# Fitting a nanobody to the edge of a β-sheet

An exposed β-strand poses a particular chemical problem. Its backbone offers hydrogen bonds, but water already satisfies them, so a binder must both align with the strand and fit its side chains to the surrounding surface. Here the strand belonged to a discoidin domain-containing protein from *Akkermansia muciniphila*, and the binder was a nanobody.

Target sequence: MFRIGNPDTYWHTSYTNGLPGFPHSIAVDMGTRMKFTGFIYTPRMDKDKGLISQYTFSVSDDGRNWREVKKGQFSYHYIRKDPAVQRIDFGRPVEARYFKLDARSPVRGGEQSATVAELNIITQ

Starting nanobody sequence: QVQLQESGGGLVQPGGSLRLSCAASGSSVVFERMGWYRQPPGKQREWVATIRIDGRAKYADSVKGRFAISRDNAKNTVYLQMNDLKPEDTAVYYCNALLGHFISWGQGTQVTVSS

A model of the two together, with the target as the first chain:
Amino acid sequence: MFRIGNPDTYWHTSYTNGLPGFPHSIAVDMGTRMKFTGFIYTPRMDKDKGLISQYTFSVSDDGRNWREVKKGQFSYHYIRKDPAVQRIDFGRPVEARYFKLDARSPVRGGEQSATVAELNIITQ
Amino acid sequence: QVQLQESGGGLVQPGGSLRLSCAASGSSVVFERMGWYRQPPGKQREWVATIRIDGRAKYADSVKGRFAISRDNAKNTVYLQMNDLKPEDTAVYYCNALLGHFISWGQGTQVTVSS
């Protein structure tokens, strides 16, 4: 179904401009069950607004019942807070058809939007 | 649940054309954004084109002028007209669709450009 040509990334979901006010979520139906060990969050790199700070990553097989896989805070330069690609490894494989990223808080207080250029899963 | 099904792939000579279709079932709601991606052999999936509900389209530089994305909102279907095909266009082509905060992917259709 899907071929893995790069062991570090498999899926690209390009999504810009636009989750309304925090907290936000974005869910992805991968079309089939996939085995993966982490994810990559790529914000819009052309502006420093809408960067996600606190997140929860969850998976599902039906798109309705979710189990949490990882919760944490993305890491940015502590002074400038420039956009940066955020790789999160789970430390174990998970297998699911759906995943969801919950954007719980912004890097900059008072922001109402999150920006997401890409979301990828890491297969191997 | 929304299901996306691509069709129209096949084997074609360099310089030829193909038209891909992606039909959505399981929803009567028109998608806010639909798009095409491709995965060449041994490479990562890459973006090809996106079209919004109002018909505005964007393209990757590698396909501008050769590919055209369009949609039929009444049929919940997105199309990719691929002209002047090159061996580098060989890939599995996937569609996706955005509705609300949900992105759905299809299963893919193979396009092979070979002499």
């Amino acid at each position: 179904m899907f071929r893995i040509g790069n062991p570090d990334t498999y899926w690209h979901t390009s999504y810009t401009n636009g989750l309304p006010g925090f907290p936000h979520s974005i869910a992805v139906d991968m079309g089939t069950r996939m085995k993966f060990t982490g994810f990559i969050y790529t914000p819009r790199m052309d502006k420093d607004k809408g960067l996600i700070s606190q997140y929860t990553f969850s998976v599902s097989d039906d798109g309705r019942n979710w189990r949490e896989v990882k919760k944490g805070q993305f890491s940015y330069h502590y002074i400038r807070k420039d956009p940066a690609v955020q790789r999160i490894d789970f430390g174990r494989p998970v297998e699911a058809r759906y995943f969801k990223l919950d954007a719980r808080s912004p890097v900059r207080g008072g922001e109402q939007s999150a920006t997401v250029a890409e979301l990828n899963i890491i297969t191997q | 649940q929304v299901q996306l099904q691509e069709s129209g792939g096949g084997l074609v000579q360099p310089g030829g054309s193909l038209r891909l279709s992606c039909a959505a079932s399981g929803s009567s709601v028109v998608f806010e954004r639909m798009g095409w991606y491709r995965q060449p052999p041994g490479k990562q999936r890459e973006w090809v084109a996106t079209i919004r509900i109002d018909g505005r389209a964007k393209y990757a530089d590698s396909v501008k002028g050769r590919f055209a994305i369009s949609r039929d909102n009444a049929k919940n279907t997105v199309y990719l007209q691929m002209n002047d095909l090159k061996p580098e266009d060989t890939a599995v082509y996937y569609c996706n669709a955005l509705l609300g905060h949900f992105i759905s992917w299809g299963q893919g259709t193979q396009v092979t450009v070979s002499s």

None of these binders was made or assayed; their structures and binding effects are all predictions. Residues are numbered sequentially along each chain, not by an antibody scheme.

In the starting model, binder residues His101 and Ile103, in the CDR3 loop, and Trp105, in the framework, formed backbone hydrogen bonds with the target strand at Ala27 and Asp29. Binder Phe102 lay against target Ala27, Asp29 and Tyr98. Each design was compared with the baseline, the best design up to that point.

## 1. Phe102→Ile

The binder was modified through Phe102→Ile, and its predicted affinity fell. The phenyl ring had covered target Ala27, Asp29 and Tyr98, whereas the isoleucine design could not be placed reliably. A branched aliphatic side chain was probably a poor substitute for a flat ring on this surface. Phe102 was kept.

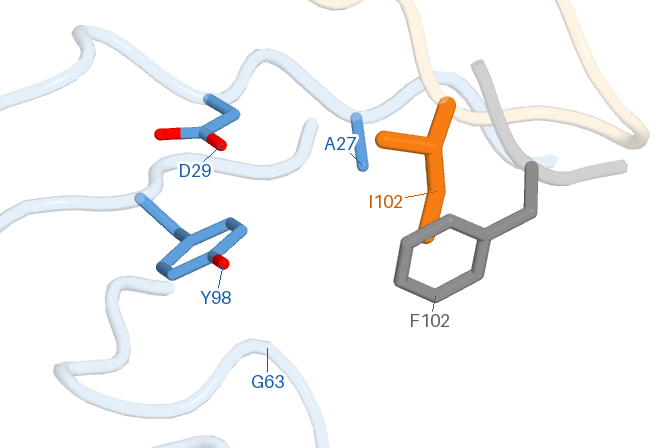
Phe102→Ile, with the old side chain in gray, the new one in orange, and target Ala27, Asp29, Gly63 and Tyr98 in blue. Here and below, any dashes link polar atoms that lie close in one sampled model; the text goes by what most predictions agree on, which may be fewer bonds.

## 2. Ile103→Tyr

Relative to the baseline, Ile103→Tyr was predicted to be detrimental to binding. Isoleucine had rested on target Ile26 while its backbone paired with target Ala27 and Asp29. With tyrosine, no dependable binding geometry emerged. A longer side chain with a polar tip may have fitted this nonpolar spot badly. Ile103 stayed.

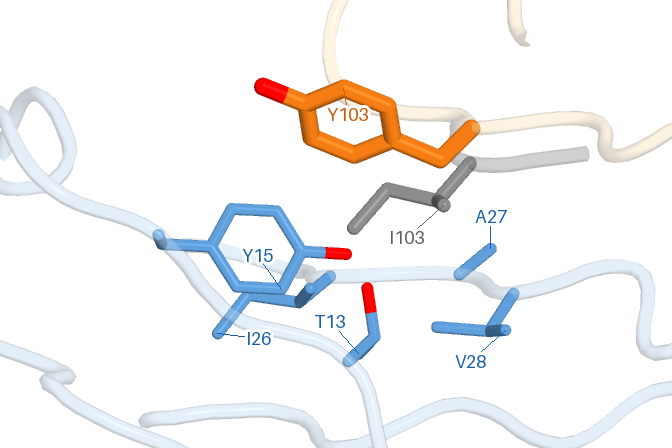
Ile103→Tyr beside target Thr13, Tyr15, Ile26, Ala27 and Val28.

## 3. Leu98→Asp

When the Leu98→Asp design was assessed, it was predicted to bind about as strongly as the baseline. This CDR3 leucine had no consistent target contact, so there may have been little to lose. The new design's placement was uncertain, however, and the mutation was not carried forward.

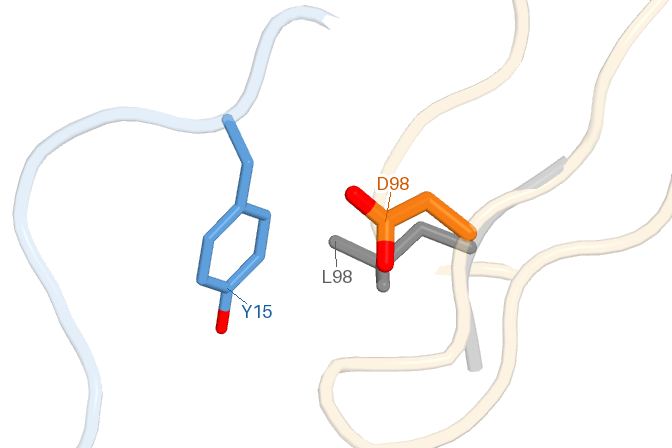
Leu98→Asp, superimposed on the earlier design's pose, near target Tyr15.

## 4. Phe102→Trp

Phe102→Trp was predicted to favor complex formation strongly. Tryptophan kept the contacts with target Ala27, Asp29 and Tyr98 and also reached Val28, Gly63 and Trp66. The broader indole ring presumably buried enough extra surface to outweigh a lost hydrogen bond between binder His101 and the backbone of target Ser25. This design became the baseline.

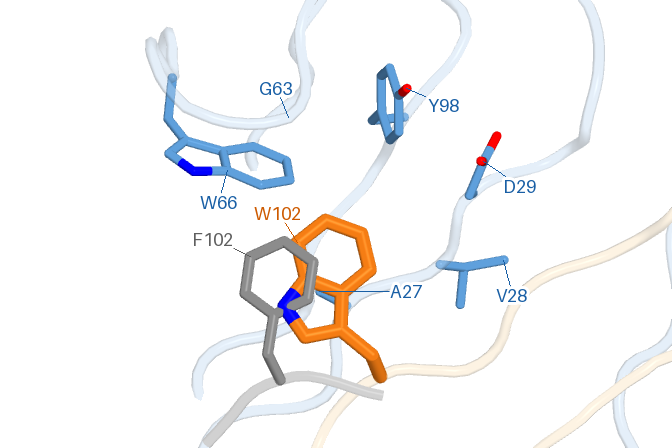
Phe102→Trp among target Ala27, Val28, Asp29, Gly63, Trp66 and Tyr98.

## 5. Leu98→Lys

With Leu98→Lys, the binder's computed affinity fell sharply. The leucine still had no regular partner on the target, and the lysine design gave no trustworthy model of the complex, so the contacts did not explain the loss. A position without steady contacts is not necessarily free to vary. Leu98 was retained.

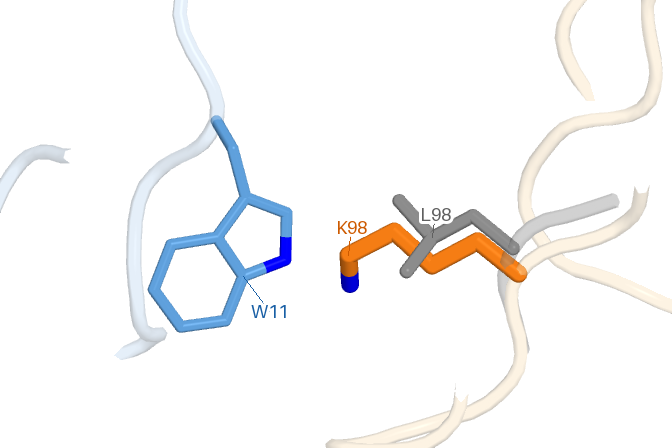
Leu98→Lys near target Trp11.

## 6. Ser104→Asp

Ser104→Asp was predicted to be highly detrimental to binding. The CDR3 serine had only grazed target Asp29, and the aspartate design could not be positioned with confidence. Repulsion between two neighboring carboxylates was a plausible cause, since charges interact even without close packing. The baseline was unchanged.

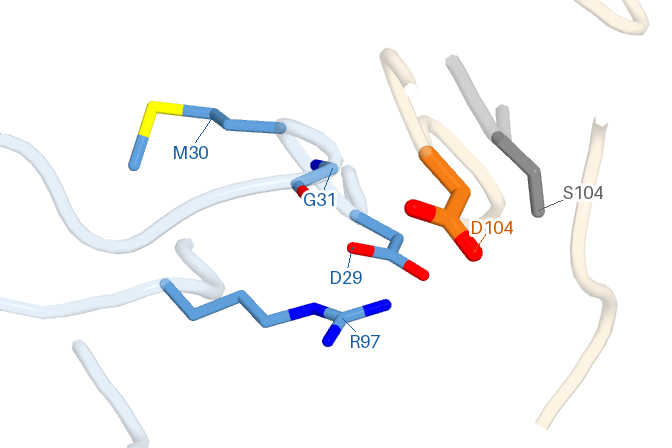
Ser104→Asp, overlaid on the earlier design's pose, with target Asp29, Met30, Gly31 and Arg97.

## 7. Gly100→Pro

The Gly100→Pro design was modelled as binding about as well as the baseline. Glycine, in CDR3, had brushed target Trp11; proline made a backbone hydrogen bond to it, and binder His101 regained its bond to the backbone of target Ser25. Meanwhile, binder Trp102 lost its packing against target Val28, Asp29 and Trp66. Gains and losses apparently cancelled, and Gly100 was kept.

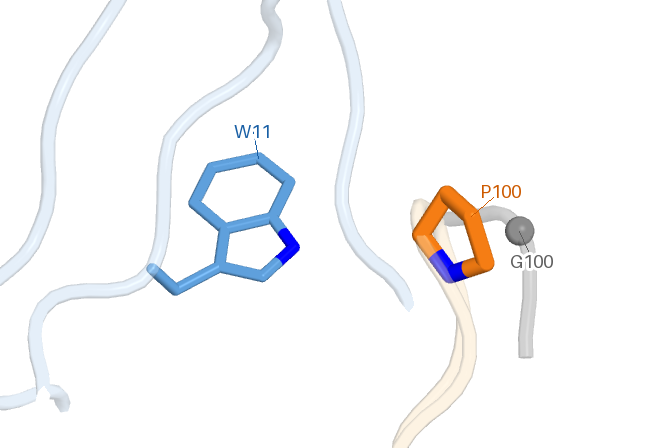
Gly100→Pro beside target Trp11.

## 8. Trp102→Val

Trp102→Val strongly disfavored complex formation in the prediction. The indole had spread from target Ala27, Val28 and Asp29 to Gly63, Trp66 and Tyr98, while the valine design found no convincing orientation. Like isoleucine before it, valine probably lacked the reach and flat face to cover this patch. Trp102 remained.

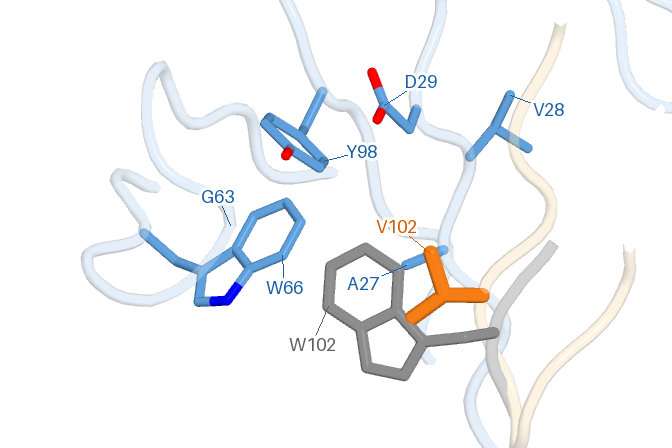
Trp102→Val with target Ala27, Val28, Asp29, Gly63, Trp66 and Tyr98.

## 9. Ile103→Gln

The binder was altered by Ile103→Gln, and its predicted affinity dropped steeply. Isoleucine had combined packing on target Ile26 with backbone pairing to the strand; the glutamine design had no reliable pose. Burying an amide without hydrogen-bond partners is costly. Together with the tyrosine result, this suggested a preference for a compact nonpolar side chain, and Ile103 was kept.

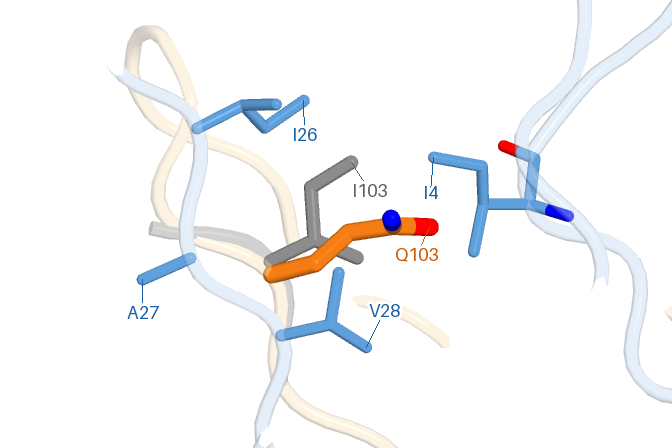
Ile103→Gln, superimposed on the earlier design's pose, with target Ile4, Ile26, Ala27 and Val28.

## 10. Gly100→Met

Compared with the baseline, Gly100→Met was computed to harm binding. Glycine's light contact with target Trp11 gave way to a methionine with no lasting target contact, and binder Trp102 no longer packed against target Asp29. The added side chain seemed to disturb the loop while offering nothing in return. The mutation was dropped.

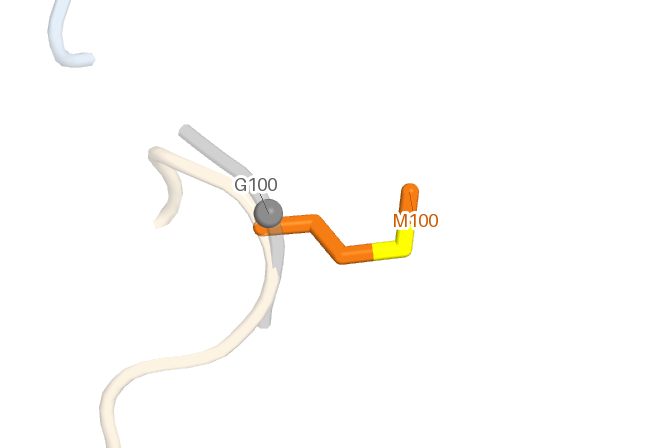
Gly100→Met, with no target residue near enough to be drawn.

## 11. Gly100→Ser

On assessment, the Gly100→Ser design was predicted to bind less strongly than the baseline. Serine skimmed target Tyr15 in place of Trp11, and binder Trp102 again lost its contact with target Asp29. Proline, methionine and serine all shared that loss, suggesting that glycine allowed a loop shape that seated the indole well. Only proline had gained hydrogen bonds in exchange. Gly100 stayed.

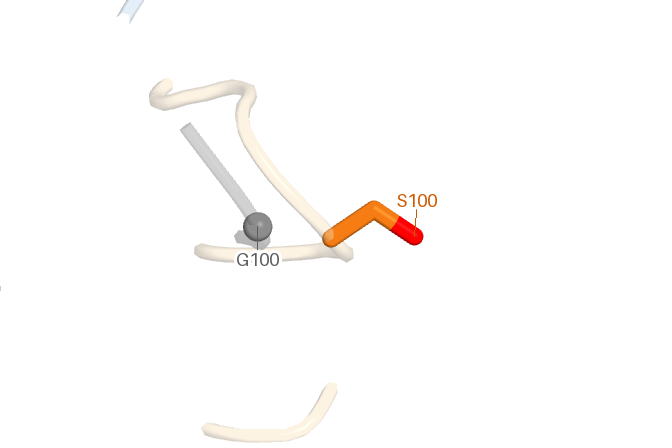
Gly100→Ser, with no target residue within drawing distance.

## 12. Ser104→Arg

Ser104→Arg was predicted to favor complex formation. Where serine had scarcely reached target Asp29, the longer arginine lay against it. Its positive charge probably suited that acidic neighbor, which would also account for the loss with aspartate, although the modelled contact was packing rather than a defined salt bridge. Arg104 joined Trp102 in the baseline.

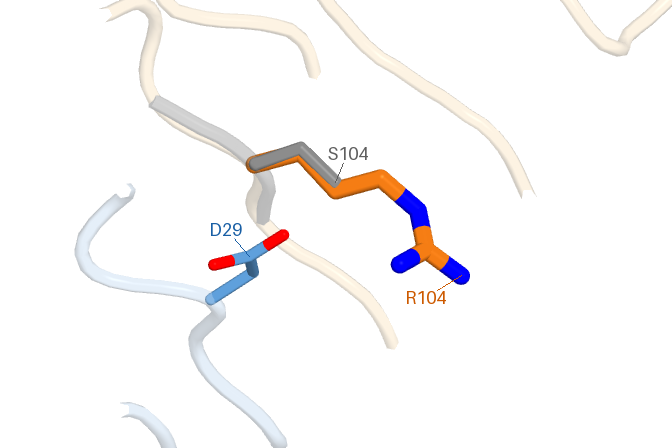
Ser104→Arg beside target Asp29.

## 13. His101→Asn

Through His101→Asn, the binder's predicted affinity rose. In the current baseline, histidine was hydrogen-bonded to the backbone of target Ser25, and its own backbone paired with target Ala27. Asparagine preserved both interactions and added a hydrogen bond to the Ser25 side chain. Its compact amide, both a donor and an acceptor, appeared to match this polar end of the strand better. This design became the baseline.

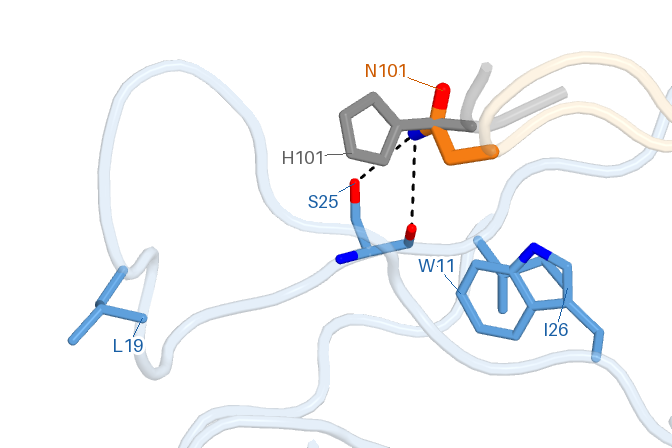
His101→Asn with target Trp11, Leu19, Ser25 and Ile26.

## 14. Arg33→Phe

Arg33→Phe, in CDR1, was predicted to be detrimental relative to the baseline. Arginine had formed a hydrogen bond to the backbone of target Tyr10, which phenylalanine merely grazed. A phenyl ring cannot replace a hydrogen-bond donor, and new packing between binder Ile103 and target Val28 apparently did not compensate. Arg33 was retained.

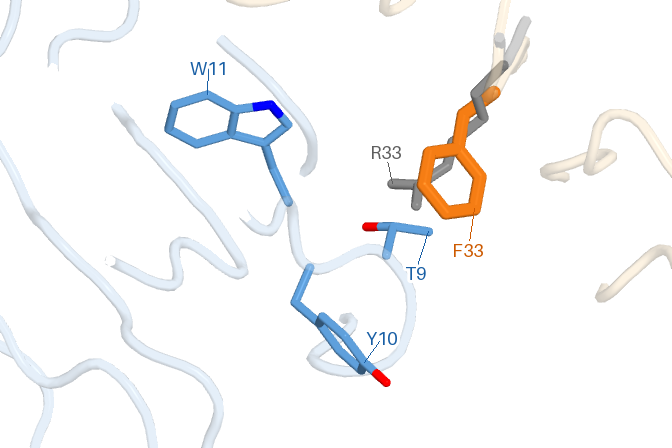
Arg33→Phe near target Thr9, Tyr10 and Trp11.

## 15. Trp102→Ile

The Trp102→Ile design was computed to bind far less strongly than the baseline. Packing across target Ala27, Val28, Asp29, Trp66 and Tyr98 shrank to a glancing contact with Ala27, and the binder shifted on the target. As with the earlier aliphatic replacements, the likely cause was the loss of an aromatic anchor. Trp102 was kept.

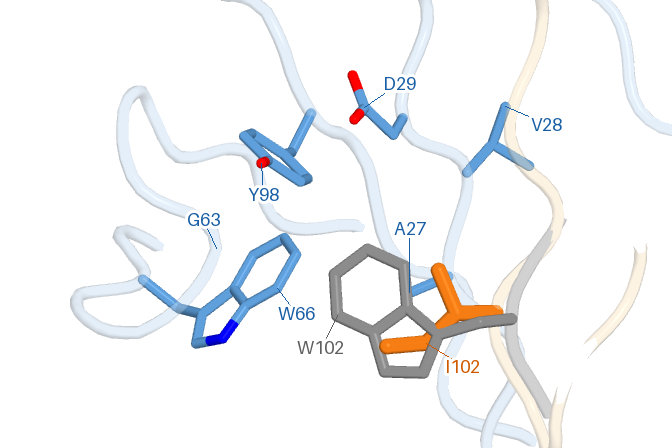
Trp102→Ile among target Ala27, Val28, Asp29, Gly63, Trp66 and Tyr98.

## 16. Leu98→Phe

Leu98→Phe was predicted to leave complex formation essentially unaffected. In this baseline, leucine had come to rest against target Trp11. Phenylalanine instead made only marginal contact with target Ile4 and Thr9, while binder Ile103 gained packing on target Val28. These changes may have balanced, and the mutation was not adopted.

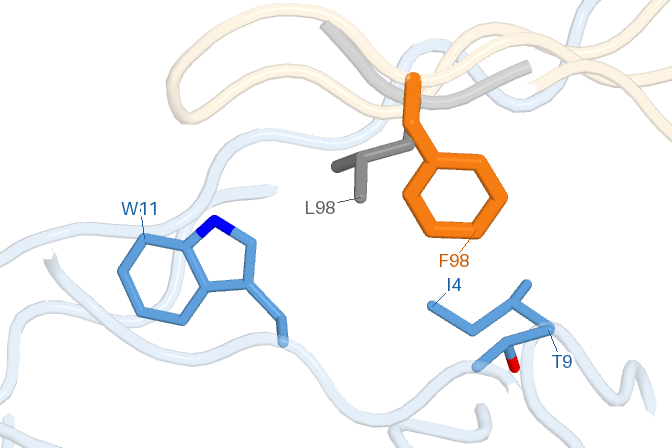
Leu98→Phe with target Ile4, Thr9 and Trp11.

## The final design

The best design combined Phe102→Trp, Ser104→Arg and His101→Asn, all in CDR3. It was predicted to bind far better than the starting nanobody, and its interface was modelled with confidence.

Final nanobody sequence: QVQLQESGGGLVQPGGSLRLSCAASGSSVVFERMGWYRQPPGKQREWVATIRIDGRAKYADSVKGRFAISRDNAKNTVYLQMNDLKPEDTAVYYCNALLGNWIRWGQGTQVTVSS

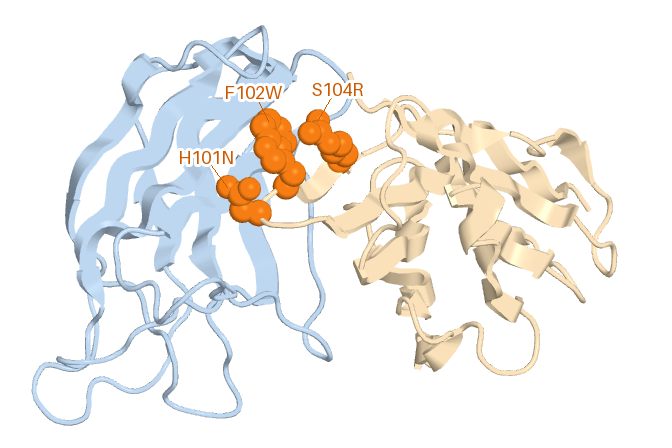
The whole final complex, with the target in pale blue, the binder in pale orange, and the mutated side chains Asn101, Trp102 and Arg104 as orange spheres.

## What this target wants from a binder

The predictions favored a binder that paired with target Ala27 and Asp29 through the backbone of its residues 101, 103 and 105, with each side chain along that stretch matched to its surroundings. Position 101 did best with a small amide that bonded to target Ser25. Position 102 gave the largest gain, with a broad aromatic ring reaching from the strand to target Trp66 and Tyr98. Position 103 favored nonpolar isoleucine against target Ile4 and Ile26, and position 104 a long, positive side chain beside target Asp29.

Around this core, the models favored glycine at binder position 100, with proline tolerated, and arginine at 33 for its bond to the backbone of target Tyr10. Binder Trp105 packed against target Phe2, Ile4 and Met30. Binder Tyr37, Gln44, Arg45, Trp47 and Thr50 met the target's N-terminal segment, and binder Gln1 bonded to target Asp62, but none of these residues, nor Trp105, was varied.

The predictions argued against branched aliphatic residues at binder position 102, tyrosine or glutamine at 103, negative charge at 104, methionine or serine at 100, phenylalanine at 33, and lysine at the otherwise tolerant position 98.